A tryptophan, the only one in the target, sits on a helix rich in isoleucine and leucine, and a 93-residue minibinder lays two helices across this surface and the neighboring strands. The target is the bacteriophage T5 Orf172 DNA-binding domain-containing protein from Trichomonas vaginalis.

The target sequence is: MISVRFYGTTAYLIDKSLIPIILLWIDPVVGYNFITYGSFDSERCSEGLLYIVQKPKDFNTKRYKIGRTYNITQRYDSTVNRVKVVFVNDMRAAETELLEKFEKMYGAPIKGKETFEVDEIDKAIKLFDEVAEKYM

The binder starts as: QNLFDPGDEESRDTAIFALHLAKRKAKLRRQAAKEGPMSEKERRLNLDFAEKAIALADRMIELAERQEEPDEEDIALMRDSKAEAEKLKAELQ

Predicted starting complex, target first:
């Protein structure tokens, strides 16, 4: 425990040796980088939401869009069917793996890079969950 | 930066960052929780996270309140982060 009066509030908060443990508690990637390299990028936000959605234009079709976002309600209004939304600690890595696996299973994306024609949505949800569980 | 680089200000900044990160992750987890069925694994991970975030905030509040002149802005931030995690925990029940 470090407590020094002239350092204001910092000294009373937590022993310096516990800071890496606290970071690992909250975010394993941030904690690992801090322990390994002595720093972390406080401006980088790796956590986010991974999703499967279906836009109204695609209702009653086999077309679904997958992606990532920092805020699902801001990204998609209530007209969009939010089939699956999951928190992940590293949304870019999770999305990269998800896109690779969807392309392998369902072929090239239909419109741009993120819309797929999915034969059975329940199987796609299982694949999504398998990927997301690695990053949750 | 070096873990042993002195300066209580750097340690305070890192701890404050951890509080902000915990609050941000709690908010995201709450958004996902509202979007439908949650697997048992996801539920346990959300609960585990919420409990850790609450424990961090409680520990920081305890230490801050022991100071001769507690910083009320820091304590308010700790309570705010705790509140977000408590909302997540309550929504999982």
């Amino acid at each position: 425990m470090i407590s020094v009066r002239f350092y204001g509030t910092t000294a009373y908060l937590i022993d310096k040796s516990l800071i890496p443990i606290i970071l690992l508690w909250i975010d394993p990637v941030v904690g690992y980088n801090f322990i390994t390299y002595g720093s972390f990028d406080s401006e980088r936000c790796s956590e986010g939401l991974l999703y499967i959605v279906q836009k109204p234009k695609d209702f009653n079709t086999k077309r679904y869009k997958i992606g990532r976002t920092y805020n699902i309600t801001q990204r998609y209004d209530s007209t969009v069917n939010r089939v699956k939304v999951v928190f992940v600690n590293d949304m870019r890595a999770a999305e990269t793996e998800l896109l690779e696996k969807f392309e392998k299973m369902y072929g090239a994306p239909i419109k741009g890079k993120e819309t797929f024609e999915v034969d059975e949505i329940d199987k796609a949800i299982k694949l999504f969950d398998e990927v997301a569980e690695k990053y949750m | 930066q070096n873990l042993f680089d002195p300066g209580d200000e750097e340690s305070r900044d890192t701890a404050i960052f951890a509080l902000h990160l915990a609050k941000r992750k709690a908010k995201l987890r709450r958004q996902a929780a509202k979007e439908g069925p949650m697997s048992e694994k996801e539920r346990r991970l959300n609960l585990d996270f919420a409990e850790k975030a609450i424990a961090l905030a409680d520990r920081m509040i305890e230490l801050a309140e022991r100071q001769e002149e507690p910083d009320e802005e820091d304590i308010a931030l700790m309570r705010d982060s705790k509140a977000e995690a408590e909302k997540l925990k309550a929504e999982l029940q």

All structures and binding effects described here are computed predictions, not experimental findings. Each candidate is made from the best design so far, called the baseline, and its mutations carry forward only if it does better.

What happens when the binder takes G7Y in its opening loop and L28V in its first helix? The modelled interaction gets much weaker. In the baseline, G7 only grazes target K16, whereas L28 nestles among target E47, G48, L49, Y70 and F87. The candidate has no reliable placement on the target. Valine may be too short for that pocket, though the tyrosine could also be responsible.

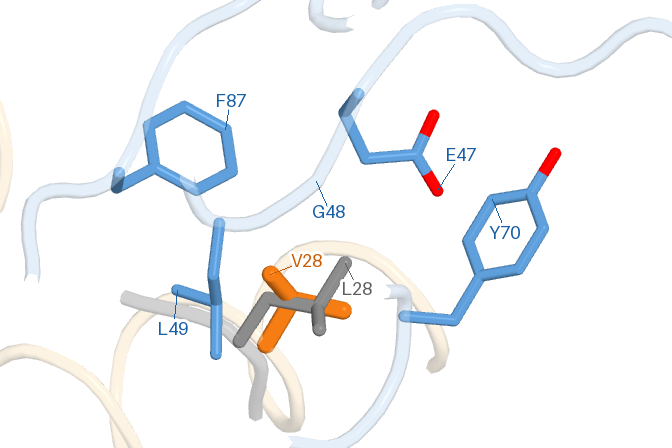
Binder mutation L28V is shown with the old side chain in gray, the new one in orange, and target E47, G48, L49, Y70 and F87 in blue. Dashes in these pictures mark polar contacts in a single prediction; the text counts only contacts that most of the models share.

How does K25N, in the first helix, fare alone? It is predicted to impair binding severely. Binder K25 forms a salt bridge with target D27, hydrogen-bonds to N89 and the backbone of I26, and lies against E47 and F87. Asparagine, short and uncharged, probably cannot span these partners, and no convincing complex emerges.

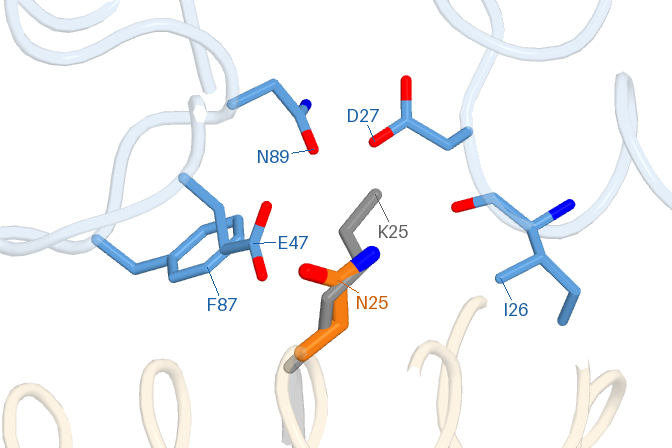
K25N is laid onto the earlier design's pose, beside target I26, D27, E47, F87 and N89.

What about S11D in the first helix with L63I in the second? The modelled interface deteriorates. Binder D11 rests against target K16, which the serine only brushed, but position 63 leaves target L13 and I14 for Y12. The binder also shifts, and its A22 loses target I26. Isoleucine's earlier branch may fit less well, although neither mutation is tested alone.

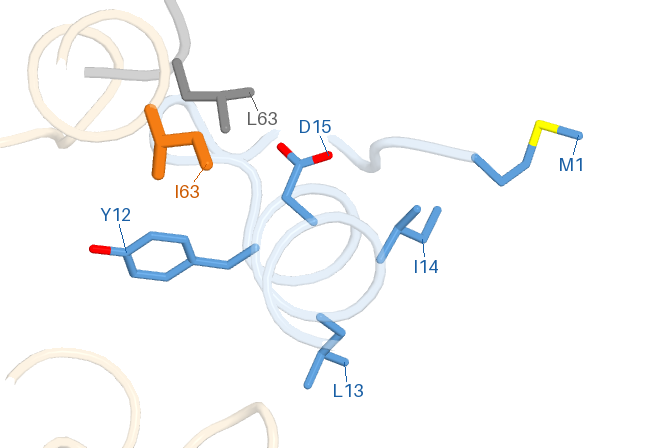
L63I appears with target Y12, L13 and I14.

How does the binder respond to A15G and E42D in its helices, plus Q67E and E68L in a loop? The modelled interaction gets weaker. Beforehand, binder A15 skims target I19, E42 touches target M136, Q67 touches target Y12, and E68 has no lasting partner. The candidate's placement is uncertain, so contacts cannot identify the cause, though glycine generally destabilizes helices.

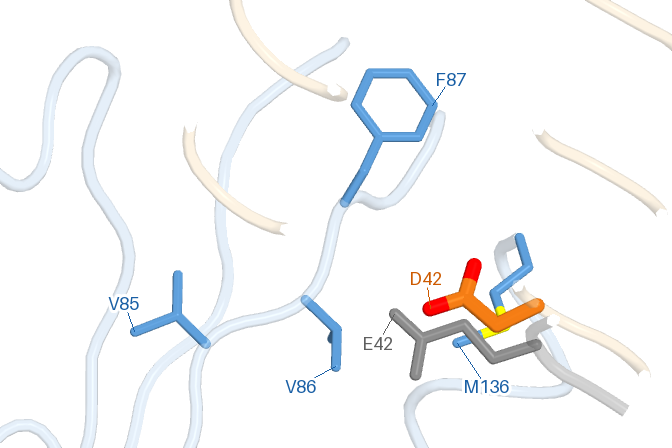
E42D is shown near target V85, V86, F87 and M136.

What does E9S do in the first helix? Predicted binding stays about the same, and the baseline stands. Neither glutamate nor serine makes a lasting contact with the target here, which probably explains why removing the charge matters so little.

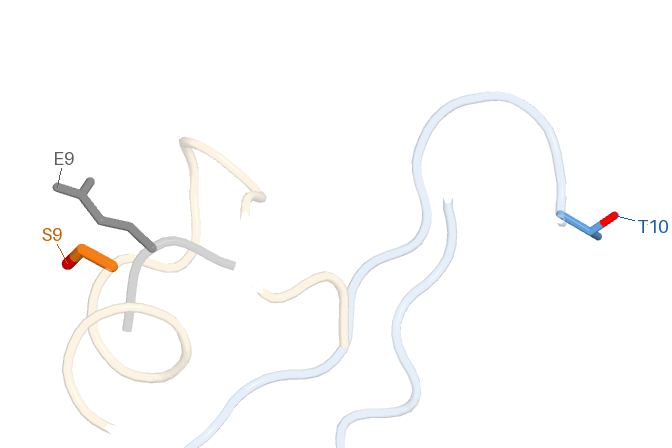
E9S is drawn with target T10.

What comes of two new phenylalanines, S11F in the first helix and G36F in the loop after it? The modelled interface improves, and this candidate becomes the baseline. Binder F11 presses against target K16 and I19, while F36 only brushes target V83 and K84. The binder shifts, gaining a salt bridge from its D8 to target K16, though its L56 loses target I26. F11 seems the likelier contributor, since a ring can cover both isoleucine and the hydrocarbon stem of lysine, but the two mutations arrive together.

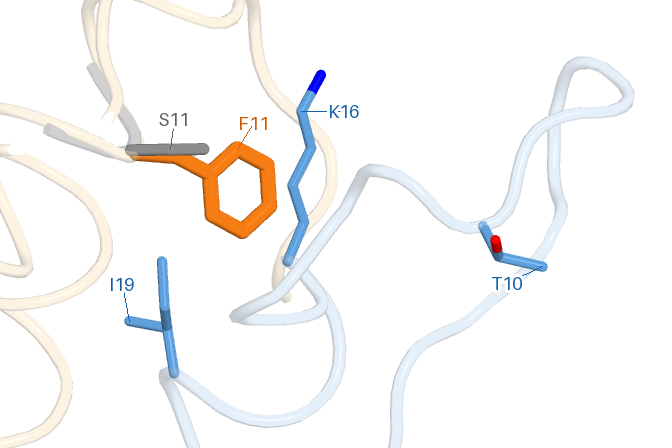
S11F appears beside target T10, K16 and I19.

Where does the combination of G7S, T14Y, A15L and L56F lead? It is predicted to improve binding, so all four carry forward. In the binder's first helix, L15 reaches target I14 and I19 where alanine had no stable contact, and Y14 keeps target I19, F34 and F40 while giving up L23. In the second helix, F56 adds target W25 to the existing I22 contact. Loop residue S7 merely grazes target K16.

The pose shifts again, bringing binder F17 onto target L23 and giving binder P6 a backbone hydrogen bond to target K16. Fuller coverage of a hydrophobic surface is a plausible explanation, with the credit belonging to the group.

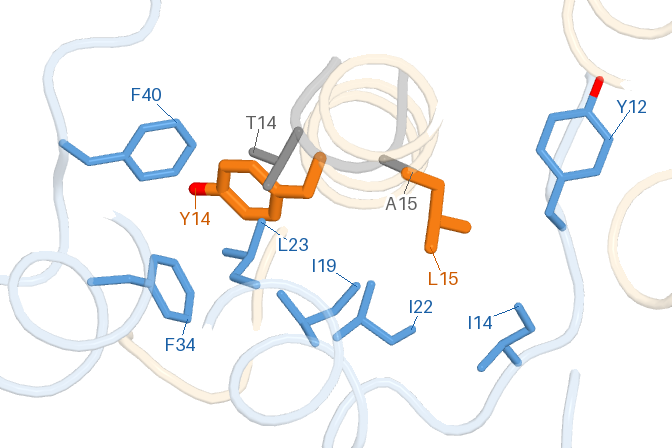
T14Y and A15L are shown among target I14, I19, L23, F34 and F40.

What follows from exchanging leucine for its isomer with L28I? The modelled interface deteriorates sharply. Binder I28 still meets target E47, L49 and F87 and picks up G48, but loses Y70. Nearby, binder Q31 trades its hydrogen bond to target N71 for one to the backbone of Y70. Isoleucine, like valine, branches next to the backbone, which suggests that this pocket selects for shape as well as hydrophobicity.

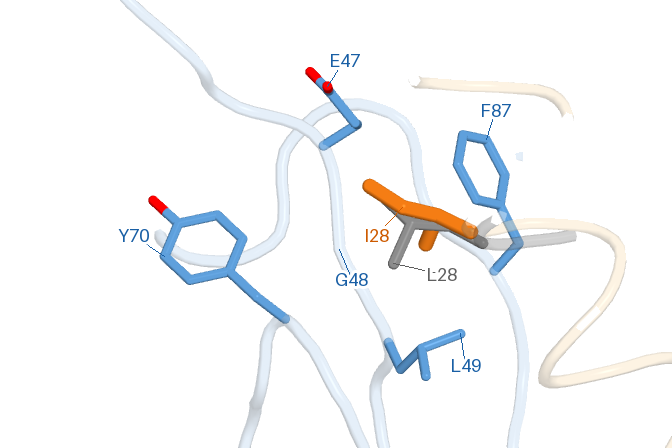
L28I is drawn with target E47, G48, L49, Y70 and F87.

What if one side chain shrinks and another grows, with F11A and F56W? The pair is predicted to impair binding. Binder F11 by now covers target I14, D15, K16 and I19, and alanine retains only K16. Binder W56 meets the same target I22 and W25 as before. The lost coverage at position 11 is the more evident explanation, although tryptophan may have its own cost.

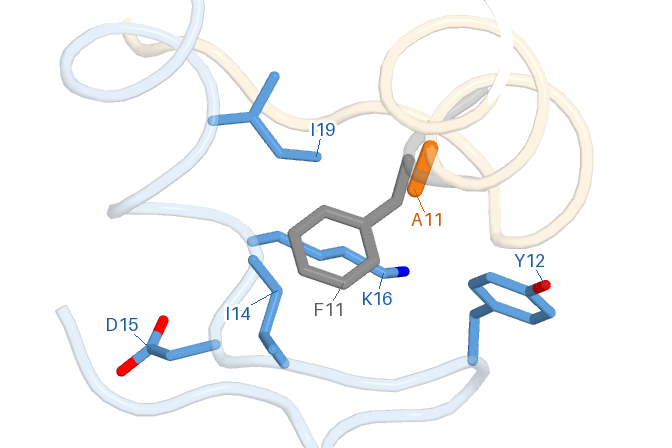
F11A appears with target I14, D15, K16 and I19.

How do L3F and L28F, both from leucine to phenylalanine, work out? They make the modelled interaction far weaker. In the baseline, loop residue L3 touches target G38, and L28 occupies its pocket beside target Y70 and F87. No dependable pose remains to inspect. A rigid ring may crowd the pocket, but the effect of L3F cannot be separated out.

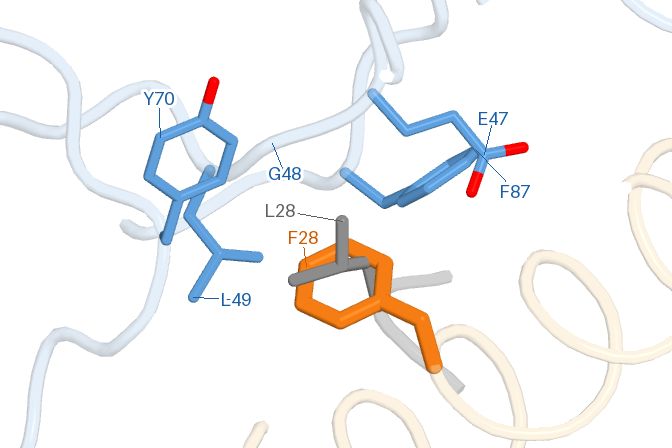
L28F is shown among target E47, G48, L49, Y70 and F87.

What does P6F do in the binder's opening loop? The modelled interaction gets stronger, and the mutation joins the baseline. Binder F6 preserves proline's backbone hydrogen bond and packing with target K16, then extends to I19 and F34. Its neighbors also engage, with binder L3 meeting target F34 and binder F4 meeting target K16 and S17. This mutation acts alone, so it earns the credit, probably by seating the loop against the hydrophobic patch.

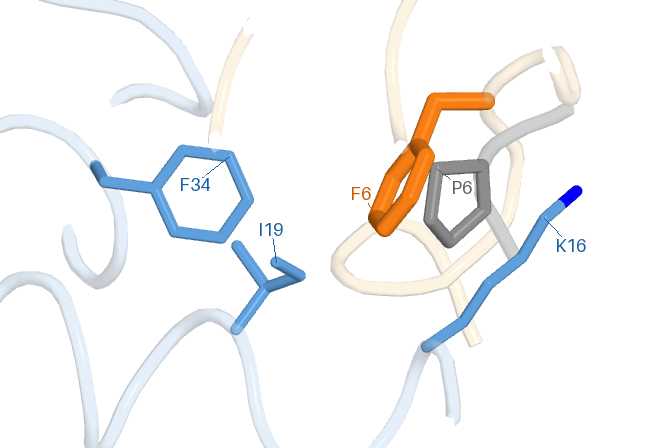
P6F is drawn beside target K16, I19 and F34.

How does the first helix take a tryptophan, through L28W? A large loss of binding is predicted. Leucine's contacts with target E47, G48, L49, Y70 and F87 give way to a complex that cannot be placed with confidence. Tryptophan is probably too bulky. Together with the valine, isoleucine and phenylalanine candidates, this suggests a pocket closely matched to leucine.

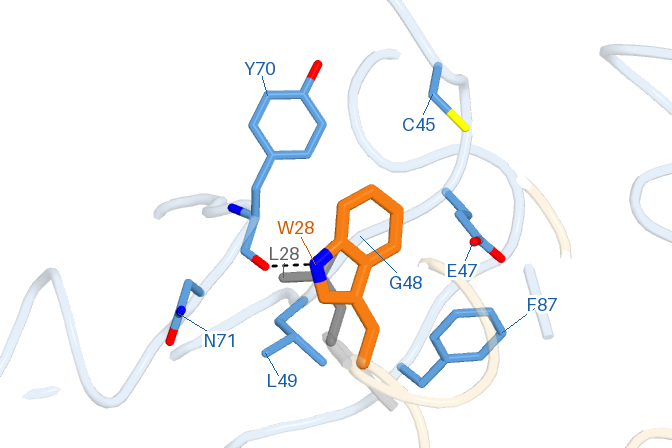
L28W appears with target E47, G48, L49, Y70 and F87.

What is the joint effect of F17I, E35M, F36Y and E42Y? The modelled interface deteriorates greatly. In the baseline, binder F17 lies against target L23, V30, F40 and S42, loop residue E35 forms a salt bridge with target R82, and E42 rests on target V86 and M136. Binder F36 hardly reaches target V83. Losing a ring and a charge pair could each be costly, but without a trustworthy new pose the cause stays open.

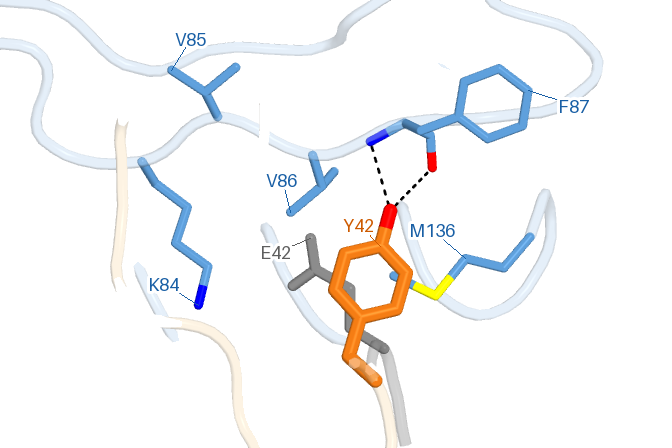
E42Y is shown near target K84, V85, V86, F87 and M136.

What happens with R24K in the first helix and F56H in the second? The modelled interaction becomes much weaker. Binder K24 keeps the salt bridge to target E47 but loses C45, and H56 holds neither target I22 nor W25. Binder L3 also leaves target F34 and I35. Arginine may offer packing beyond its charge, and histidine may be too polar for its patch, so either mutation could contribute.

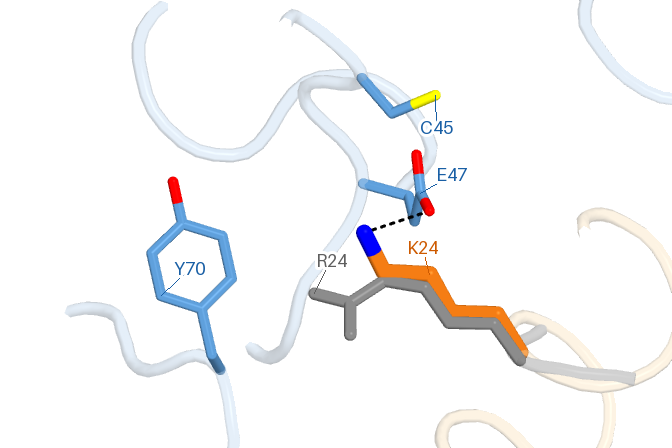
R24K is drawn with target C45, E47 and Y70.

How does D8L fare alongside L45V, K52Q and F56L in the second helix? The modelled interface is about as good as before, and none of the four is kept. Binder position 8 exchanges its salt bridge to target K16 for contact with V4 and R5, while V45 still touches target M136. Binder L56 loses target W25, but Q52 gains a hydrogen bond to it. These gains and losses may cancel.

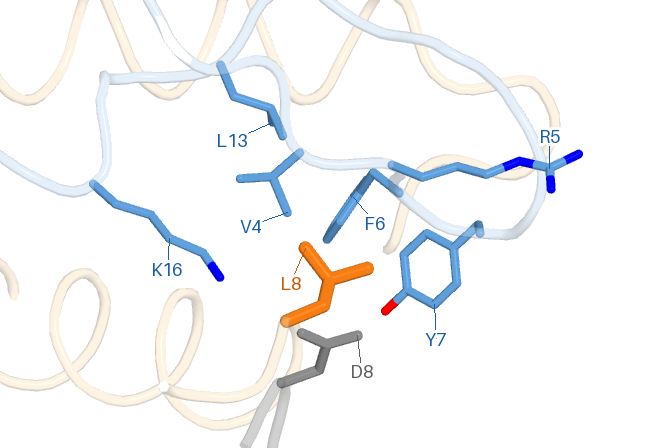
D8L appears with target V4, R5 and K16.

And if F56L is paired with the charge reversal E42R? This candidate is predicted to impair binding heavily. Binder E42 starts against target V86 and M136, and F56 against target I22 and W25, but afterward no arrangement is reliable. F56L is tolerated in the previous candidate, so suspicion falls on E42R, although the other mutations there may have compensated. Candidates with aspartate or tyrosine at 42 also lose ground, hinting that both length and charge matter.

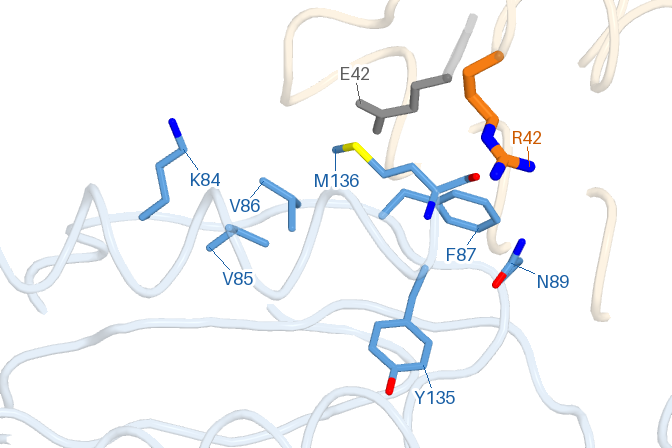
E42R is shown near target V86, F87, Y135 and M136.

What does L63K do in the second helix? The modelled interaction gets far weaker. Binder K63 keeps target I14 but trades L13 for Y12, and distant binder P37 loses its backbone hydrogen bond to target K84. A charged side chain probably suits this hydrophobic spot poorly. The earlier isoleucine also loses target L13, so leucine's shape may count too.

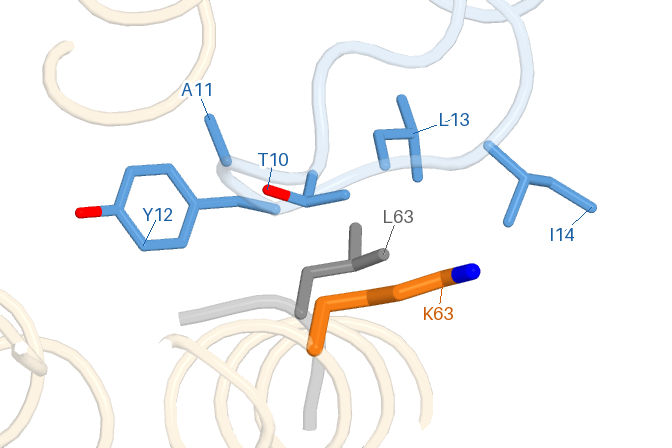
L63K is drawn beside target Y12, L13 and I14.

The best design overall is the baseline established by P6F, which also carries G7S, S11F, T14Y, A15L, G36F and L56F. Its modelled interaction is far stronger than the starting design's, and its interface is predicted with confidence.

Its sequence is: QNLFDFSDEEFRDYLIFALHLAKRKAKLRRQAAKEFPMSEKERRLNLDFAEKAIAFADRMIELAERQEEPDEEDIALMRDSKAEAEKLKAELQ

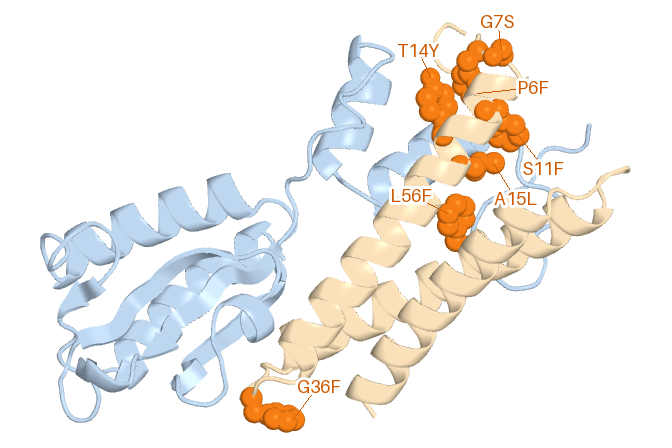
The whole final complex shows the target in pale blue and the binder in pale orange, with side chains that differ from the start as orange spheres.

What, then, does this target want from a binder? The predictions favor large hydrophobic side chains over target I14, I19, F34 and the stem of K16. Phenylalanine at binder position 6 has the clearest support, while F11, Y14 and L15 arrive in successful combinations. So does binder F56, against target I22 and W25, although leucine is tolerated there in one combination.

The predictions also strongly favor keeping three binder residues: L28 in the pocket by target L49, Y70 and F87, K25 with its long, positively charged reach to target D27 and N89, and L63 on target L13 and I14. With less direct evidence, they support the aromatic ring of binder F17, the salt bridges from binder R24 and E35 to target E47 and R82 respectively, and glutamate at binder position 42. They argue against beta-branched or aromatic side chains at 28, a short neutral one at 25 and lysine at 63, and more tentatively against alanine at 11 and histidine at 56.